Engineer: Our antibody Fv covers a surface of helices and loops toward the C-terminus of a putative Fis-like DNA-binding protein from Pseudomonadota.

Target: MSVPAEKQNVVNAATLRREPPSQTSNQPSHQTVRDAVRICLEKYFADLDGHEPADIFQLVMAEVEPAMLETIMRFARGNQTRAAEMLGINRTTLRKKLRQYGLEL

Starting Fv: VH: EVQLVESGGGLVQPGGSLRLSCAASGFTFSDYHMHWVRQAPGKGLEWVAVVNPDDGSTNYADSVKGRFTISADTSKNTAYLQMNSLRAEDTAVYYCSRLLDLNDPGFGYWGQGTLVTVSS VL: DIQMTQSPSSLSASVGDRVTITCRASQDISNFLAWYQQKPGKAPKLLIYSADKLQSGVPSRFSGSRSGTDFTLTISSLQPEDFATYYCQQDYDYRGGATFGQGTKVEIK

Folding the sequences together gives this model.
Amino acid sequence: MSVPAEKQNVVNAATLRREPPSQTSNQPSHQTVRDAVRICLEKYFADLDGHEPADIFQLVMAEVEPAMLETIMRFARGNQTRAAEMLGINRTTLRKKLRQYGLEL
Amino acid sequence: EVQLVESGGGLVQPGGSLRLSCAASGFTFSDYHMHWVRQAPGKGLEWVAVVNPDDGSTNYADSVKGRFTISADTSKNTAYLQMNSLRAEDTAVYYCSRLLDLNDPGFGYWGQGTLVTVSS
Amino acid sequence: DIQMTQSPSSLSASVGDRVTITCRASQDISNFLAWYQQKPGKAPKLLIYSADKLQSGVPSRFSGSRSGTDFTLTISSLQPEDFATYYCQQDYDYRGGATFGQGTKVEIK
């Protein structure tokens, strides 16, 4: 892999409901997760220099998933049942992903 | 009602060992991380360690890593802090604590503390 | 390592005074900040969680606020039972590493 996809927000339109603005906004000017992924992938293809692209799905998910999981775990205060509810996945799936990404205690 | 009761504190010489216990009641023990927080005499509060009783995973402050072991026994609703290679700077009141709620942050529940004195 | 710089270290005040205590985090910690009251020989008592939410049973004269990495505890009208030491605490990382401010001792003038 010559240029891994850099993580950014991954979203459908529903992300607007999950990101209510705070008056203490430290958020950068908005770049949607969709835009960030597109921009990073365009750069990835531009930098290939004739190399064969491979494993792009895993590359992107390996950047997005740990960012999402760590953030949700922070708001769930480490409670895996609560985090699984917030993510909409079962707890067993969450535990496997946390272990995979080194996000357990 | 949630209750946390520490025990096992006492006077010990440098290099010695003690085991602290935190008996918990009034909540589903495996649902919450259990913490130890200490306070040296006349000083502020220092987080020490955390255990997840559900899967046994743990983490430690750098100041105690390698010397202290936190654990949980779900059959007894009790967390433990095994303290080895004790030093004078480990002298403190040791509290066990739990977060306020599954959804709310902050250490909402504290025991009354147990004093550990490390002195020659 | 997230440092919490709490000020002042002590203050003297009279019953009825407005008291303000501040903490500054060395990095962004979102709203993962709590305030505690501690009296001699007692465990800390949670006053404020999530920077500005009042814990059940805590009098409404206590309030918390956030501006970026600056956090404030306010006691609008100090009462005799409020003479104590106050601590802020961050718990940004669920995996551990919570840190406390150095404490503010509020004394009777």

How should I read the results?

Analyst: Structures and effects on binding all come from a model, and nothing is measured in an assay. H: and L: mark the antibody's heavy and light chains, each numbered sequentially. Residues without a prefix belong to the target.

Engineer: What about H:asparagine 103 to glutamate, with L:serine 50 to aspartate?

Analyst: H:Asn103 hydrogen-bonds to Arg82, while L:Ser50 has no steady partner. Predicted binding is about unchanged, so the starting design remains the current lead. The new acids form salt bridges with Arg82 and Arg77, respectively, but H:Asp31 loses its backbone bond to Asn79 and H:Leu99 leaves Arg77, perhaps cancelling any gain.

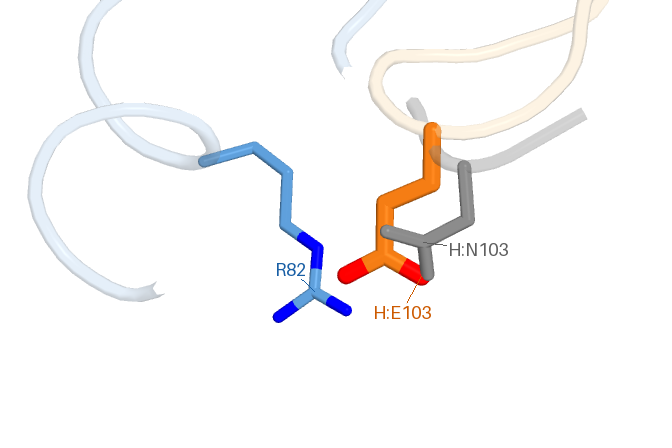
H:Asparagine 103 to glutamate beside Arg82, with the old side chain gray, the new one orange and the target blue. Throughout, dashed lines are the polar contacts of just the one model drawn; the description keeps to bonds found in a majority of the models.

Engineer: And H:leucine 99 to valine, H:proline 105 to arginine and L:serine 50 to arginine?

Analyst: Both heavy-chain residues, in CDR-H3, rest against Arg77; the serine is free. This mutant is less likely to bind, by the model, and is dropped. No reliable pose emerges. Added positive charge near Arg77 may be repelled, though the substitutions cannot be separated.

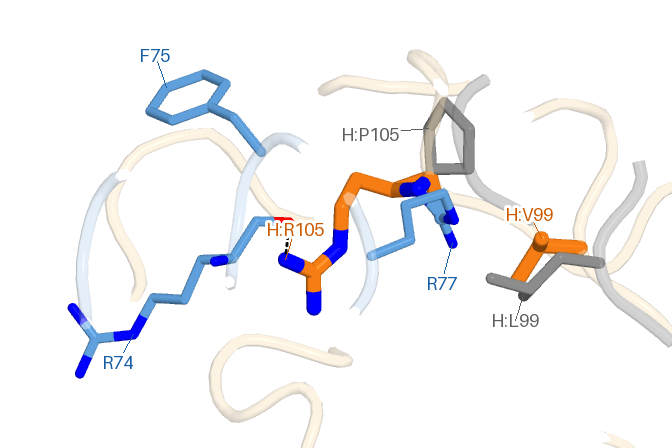
H:Proline 105 to arginine and H:leucine 99 to valine, with Arg74, Phe75 and Arg77.

Engineer: Suppose we take H:aspartate 55 to tyrosine and L:serine 30 to tyrosine?

Analyst: H:Asp55, in CDR-H2, sits near the like-charged Glu104, and L:Ser30, in CDR-L1, only grazes Phe75. The modelled interface improves, making this the current lead. H:Tyr55 lies against Gln80, Arg91 and Arg95 and hydrogen-bonds to Arg91, while L:Tyr30 packs against Phe75. Relieved repulsion and added aromatic contact could both contribute.

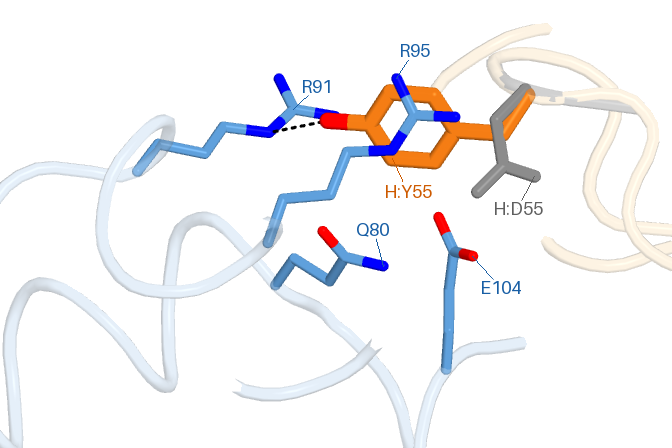
H:Aspartate 55 to tyrosine among Gln80, Arg91, Arg95 and Glu104.

Engineer: How about H:threonine 58 to alanine, H:proline 105 to valine and L:tyrosine 30 to histidine?

Analyst: The old residues brush Leu105, touch Arg77 and lean on Phe75, respectively. The calculation favors the mutant, and all three substitutions carry forward. Each keeps its partner. H:Asp31 regains Asn79 and H:Leu99 regains Arg77, but several light-chain contacts go, so the contacts offer no clear explanation.

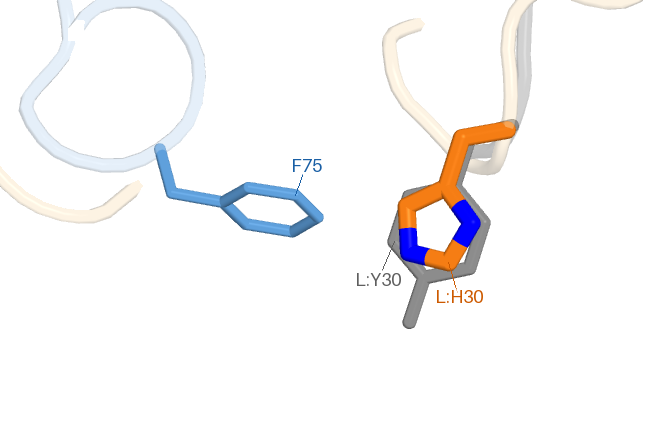
L:Tyrosine 30 to histidine next to Phe75.

Engineer: What of H:leucine 102 to valine and H:asparagine 103 to threonine?

Analyst: The leucine touches Asn79, and the asparagine hydrogen-bonds to Arg82. The calculation is essentially indifferent, so the current lead stands. H:Val102 still reaches Asn79, and H:Thr103 packs against Arg82 without the bond, suggesting some tolerance in this stretch of CDR-H3.

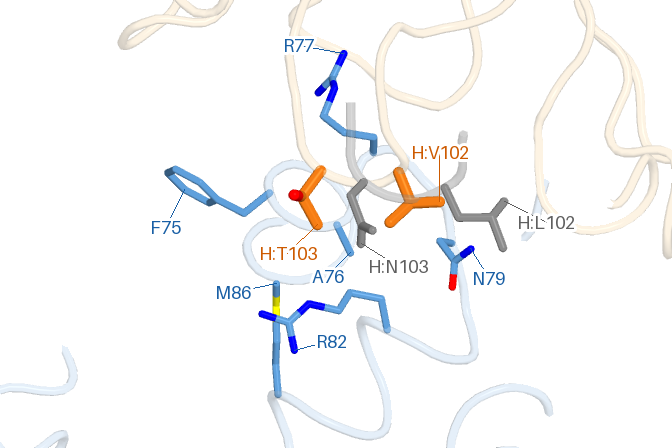
H:Leucine 102 to valine and H:asparagine 103 to threonine, near Asn79 and Arg82.

Engineer: And H:tyrosine 55 to tryptophan, with H:leucine 99 to aspartate?

Analyst: H:Tyr55 contacts Gln80 and Arg95 and bonds to Arg91; H:Leu99 rests on Arg77. The pair is predicted to impair binding and is set aside. H:Trp55 lies against Arg95, Arg99, Glu104 and Leu105, giving up Gln80 and Arg91, while H:Asp99 finds no stable partner. The larger ring may fit the tyrosine's site poorly, but its effect is not isolated.

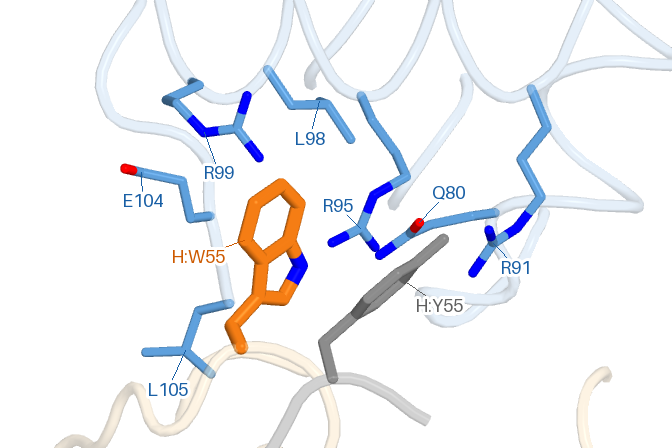
H:Tyrosine 55 to tryptophan, with Gln80, Arg91, Arg95, Arg99, Glu104 and Leu105.

Engineer: What does L:phenylalanine 32 to glutamate do alone?

Analyst: This CDR-L1 ring lies against Arg74 and Phe75. The modelled interface deteriorates, so the phenylalanine stays. L:Glu32 forms salt bridges with Arg74 and Arg77, yet both it and L:His30 lose Phe75. Charge pairing at an exposed site apparently cannot replace the aromatic packing.

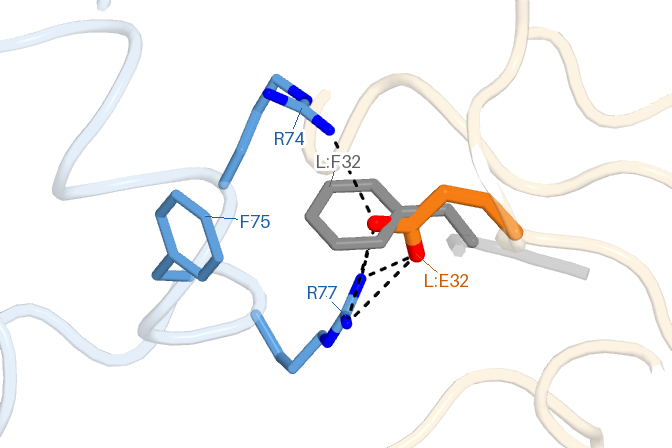
L:Phenylalanine 32 to glutamate beside Arg74, Phe75 and Arg77.

Engineer: And H:aspartate 104 to serine?

Analyst: The aspartate makes only glancing contact with Arg77. By the model, the mutant is more likely to bind, and it becomes the current lead. H:Ser104 makes a backbone hydrogen bond to Arg77, and H:Leu102 gains one to Arg82. A small neutral side chain probably lets CDR-H3 settle better than an acid without a salt bridge does.

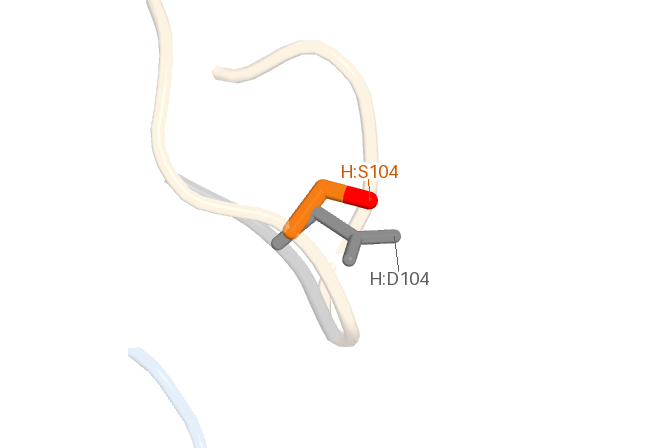
H:Aspartate 104 to serine, with no target residue close enough to be drawn.

Engineer: What about L:phenylalanine 32 to tyrosine and L:tyrosine 94 to asparagine?

Analyst: L:Phe32 now touches Arg74, Phe75 and Arg77. L:Tyr94, in CDR-L3, covers Met73, Arg74 and Gly78 and bonds to the Leu103 backbone. The calculation strongly disfavors the mutant, which is discarded. It has no dependable pose. Losing the well-connected L:Tyr94 ring is a plausible cause, though the hydroxyl added at L:32 may also matter.

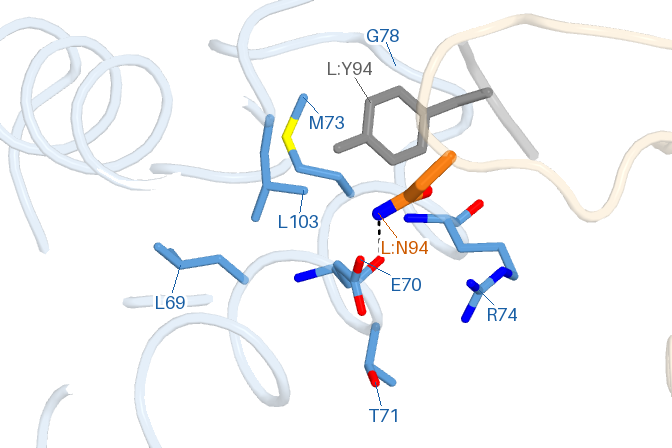
L:Tyrosine 94 to asparagine, with Met73, Arg74, Gly78 and Leu103 among its neighbours.

Engineer: How do H:tyrosine 55 to glutamine and L:arginine 95 to asparagine fare?

Analyst: The tyrosine engages Gln80, Arg91 and Arg95. L:Arg95 forms a salt bridge with Glu70 and lies along Leu103 and Leu105. Binding is predicted to be greatly impaired, and neither substitution is kept. H:Gln55 retains Gln80 and bonds to Arg95 but loses Arg91; L:Asn95 keeps only Leu105. Either lost anchor could be responsible.

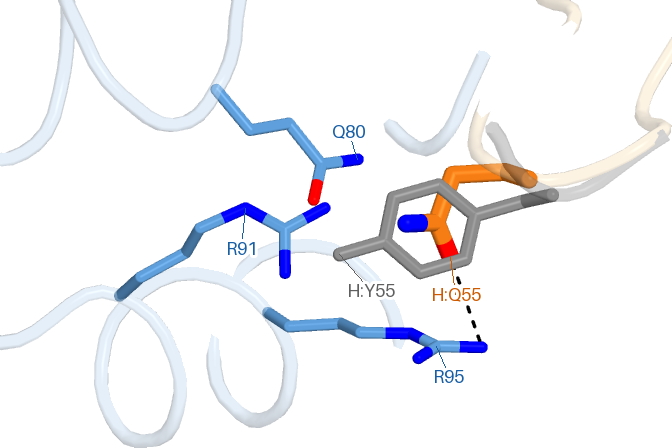
H:Tyrosine 55 to glutamine near Gln80, Arg91 and Arg95.

Engineer: Consider L:phenylalanine 32 to tryptophan, L:tyrosine 92 to tryptophan and L:tyrosine 94 to glycine.

Analyst: All three rings touch Arg74. L:Tyr92 also hydrogen-bonds to it, L:Phe32 reaches Phe75 and Arg77, and L:Tyr94 spans Met73, Gly78 and Leu103. The mutant is far less likely to bind, by the model, and the current lead holds. The model cannot place it confidently. Enlarging two rings and deleting another probably spoils the fit around Arg74.

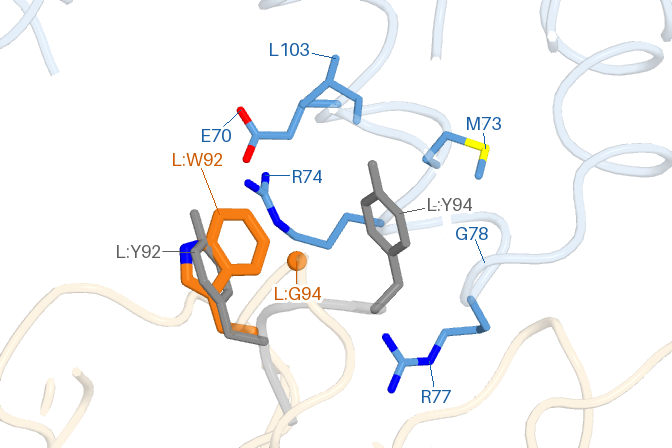
L:Tyrosine 94 to glycine and L:tyrosine 92 to tryptophan, laid onto the earlier design's pose near Met73, Arg74 and Leu103.

Engineer: And H:serine 57 to phenylalanine, L:aspartate 91 to glycine and L:tyrosine 92 to asparagine?

Analyst: H:Ser57 touches Leu105, L:Asp91 holds Arg77 by a salt bridge and a backbone bond, and L:Tyr92 grips Arg74. This combination is heavily disfavored by the calculation and goes no further. Its pose is uncertain. Removing partners of both arginines may be the cost, or the added bulk at H:57.

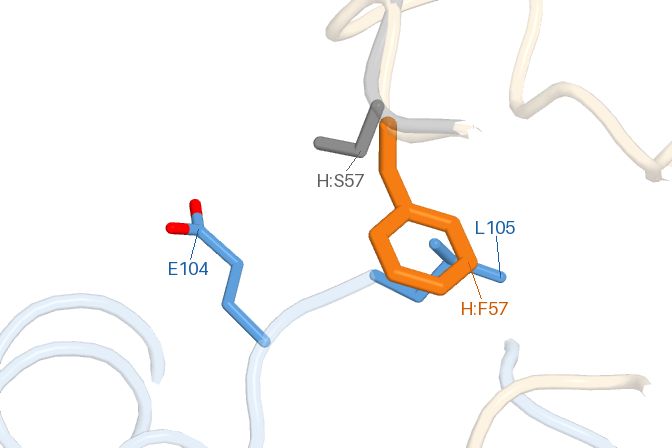
H:Serine 57 to phenylalanine, laid onto the earlier design's pose beside Glu104 and Leu105.

Engineer: What happens with H:asparagine 103 to aspartate and H:serine 104 to aspartate?

Analyst: The asparagine bonds to Arg82, and the serine's backbone to Arg77. The modelled interface deteriorates, so both stay as they are. H:Asp103 gains a salt bridge with Arg82, but H:Asp104 again only skims Arg77. Since serine alone is favored over aspartate at H:104, that reversal is the likelier cause.

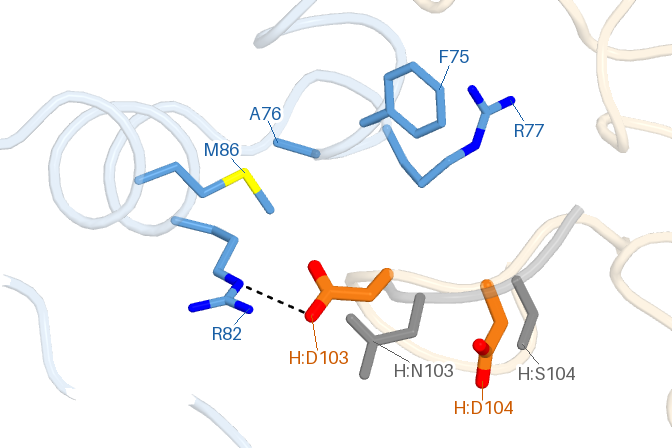
H:Asparagine 103 to aspartate and H:serine 104 to aspartate, near Arg77 and Arg82.

Engineer: What about H:serine 57 to phenylalanine, H:asparagine 59 to isoleucine and L:tyrosine 92 to methionine?

Analyst: H:Ser57 rests on Leu105, H:Asn59 just brushes it, and L:Tyr92 packs against and bonds to Arg74. These are predicted to impair binding severely and are not adopted. H:Phe57 reaches Glu104 and Leu105, H:Ile59 stays marginal, and L:Met92 hardly meets Arg74 or Arg77. Every mutant replacing L:Tyr92 scores poorly, suggesting that its ring and hydroxyl matter, though it never changes alone.

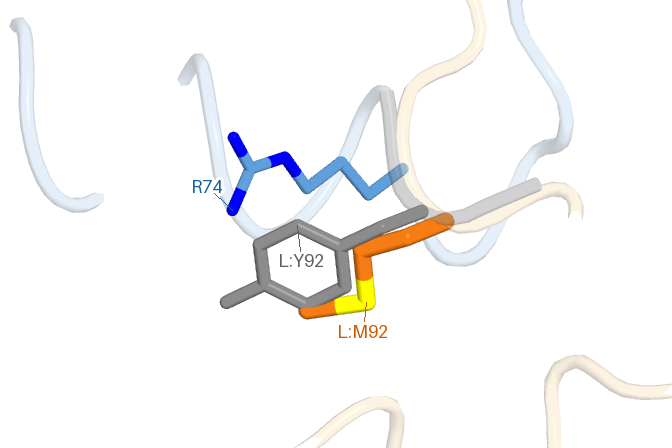
L:Tyrosine 92 to methionine beside Arg74.

Engineer: And H:histidine 33 to tyrosine, with H:leucine 99 to aspartate?

Analyst: H:His33, in CDR-H1, lies against Gly78 and Leu105, and H:Leu99 against Arg77. The pair is predicted to improve binding and becomes the current lead. H:Tyr33 keeps both contacts and adds a hydrogen bond to the Gly78 backbone, while H:Asp99 forms a salt bridge with Arg77. That same aspartate has no partner in the H:Trp55 mutant, so its value probably depends on its surroundings.

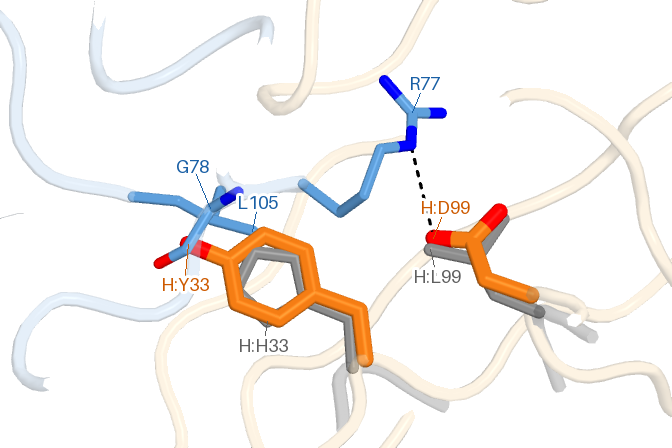
H:Histidine 33 to tyrosine and H:leucine 99 to aspartate, with Arg77, Gly78 and Leu105.

Engineer: Which design comes out best overall?

Analyst: That one, with a confidently modelled interface and predicted binding far better than the start. It carries H:Tyr33, H:Tyr55, H:Ala58, H:Asp99, H:Ser104, H:Val105 and L:His30.

Final Fv: VH: EVQLVESGGGLVQPGGSLRLSCAASGFTFSDYYMHWVRQAPGKGLEWVAVVNPDYGSANYADSVKGRFTISADTSKNTAYLQMNSLRAEDTAVYYCSRDLDLNSVGFGYWGQGTLVTVSS VL: DIQMTQSPSSLSASVGDRVTITCRASQDIHNFLAWYQQKPGKAPKLLIYSADKLQSGVPSRFSGSRSGTDFTLTISSLQPEDFATYYCQQDYDYRGGATFGQGTKVEIK

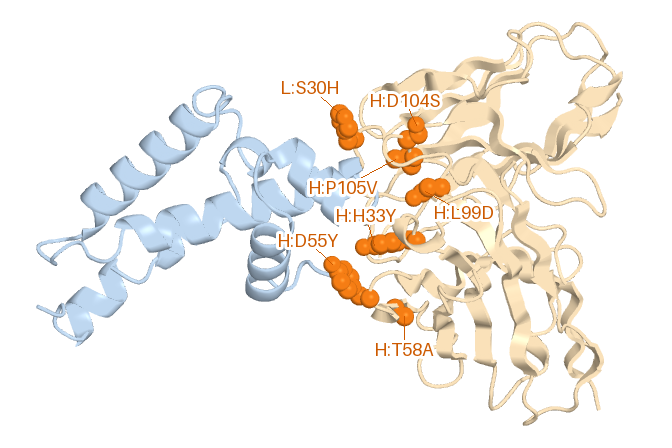
The whole final complex, with the target pale blue, the binder pale orange and side chains that differ from the start as orange spheres.

Engineer: So what does this target want from a binder?

Analyst: The predictions favor aromatic rings along the helix bearing Met73, Arg74 and Phe75: L:Phe32, L:Tyr92 and L:Tyr94, with L:His30 alongside. They favor well-placed charges, with L:Asp91 and H:Asp99 at Arg77, H:Asp54 at Arg91 and L:Arg95 at Glu70. Tyrosines that both pack and hydrogen-bond suit H:33, at Gly78, and H:55, at Gln80 and Arg91. Small neutral serine suits H:104, while H:102 and H:103 seem tolerant.

Avoid acids at L:32 and H:104, however basic the surface looks. On the weaker evidence of combined substitutions, also avoid replacing the CDR-L3 anchors, placing arginines near Arg77, and putting tryptophan at H:55 or phenylalanine at H:57.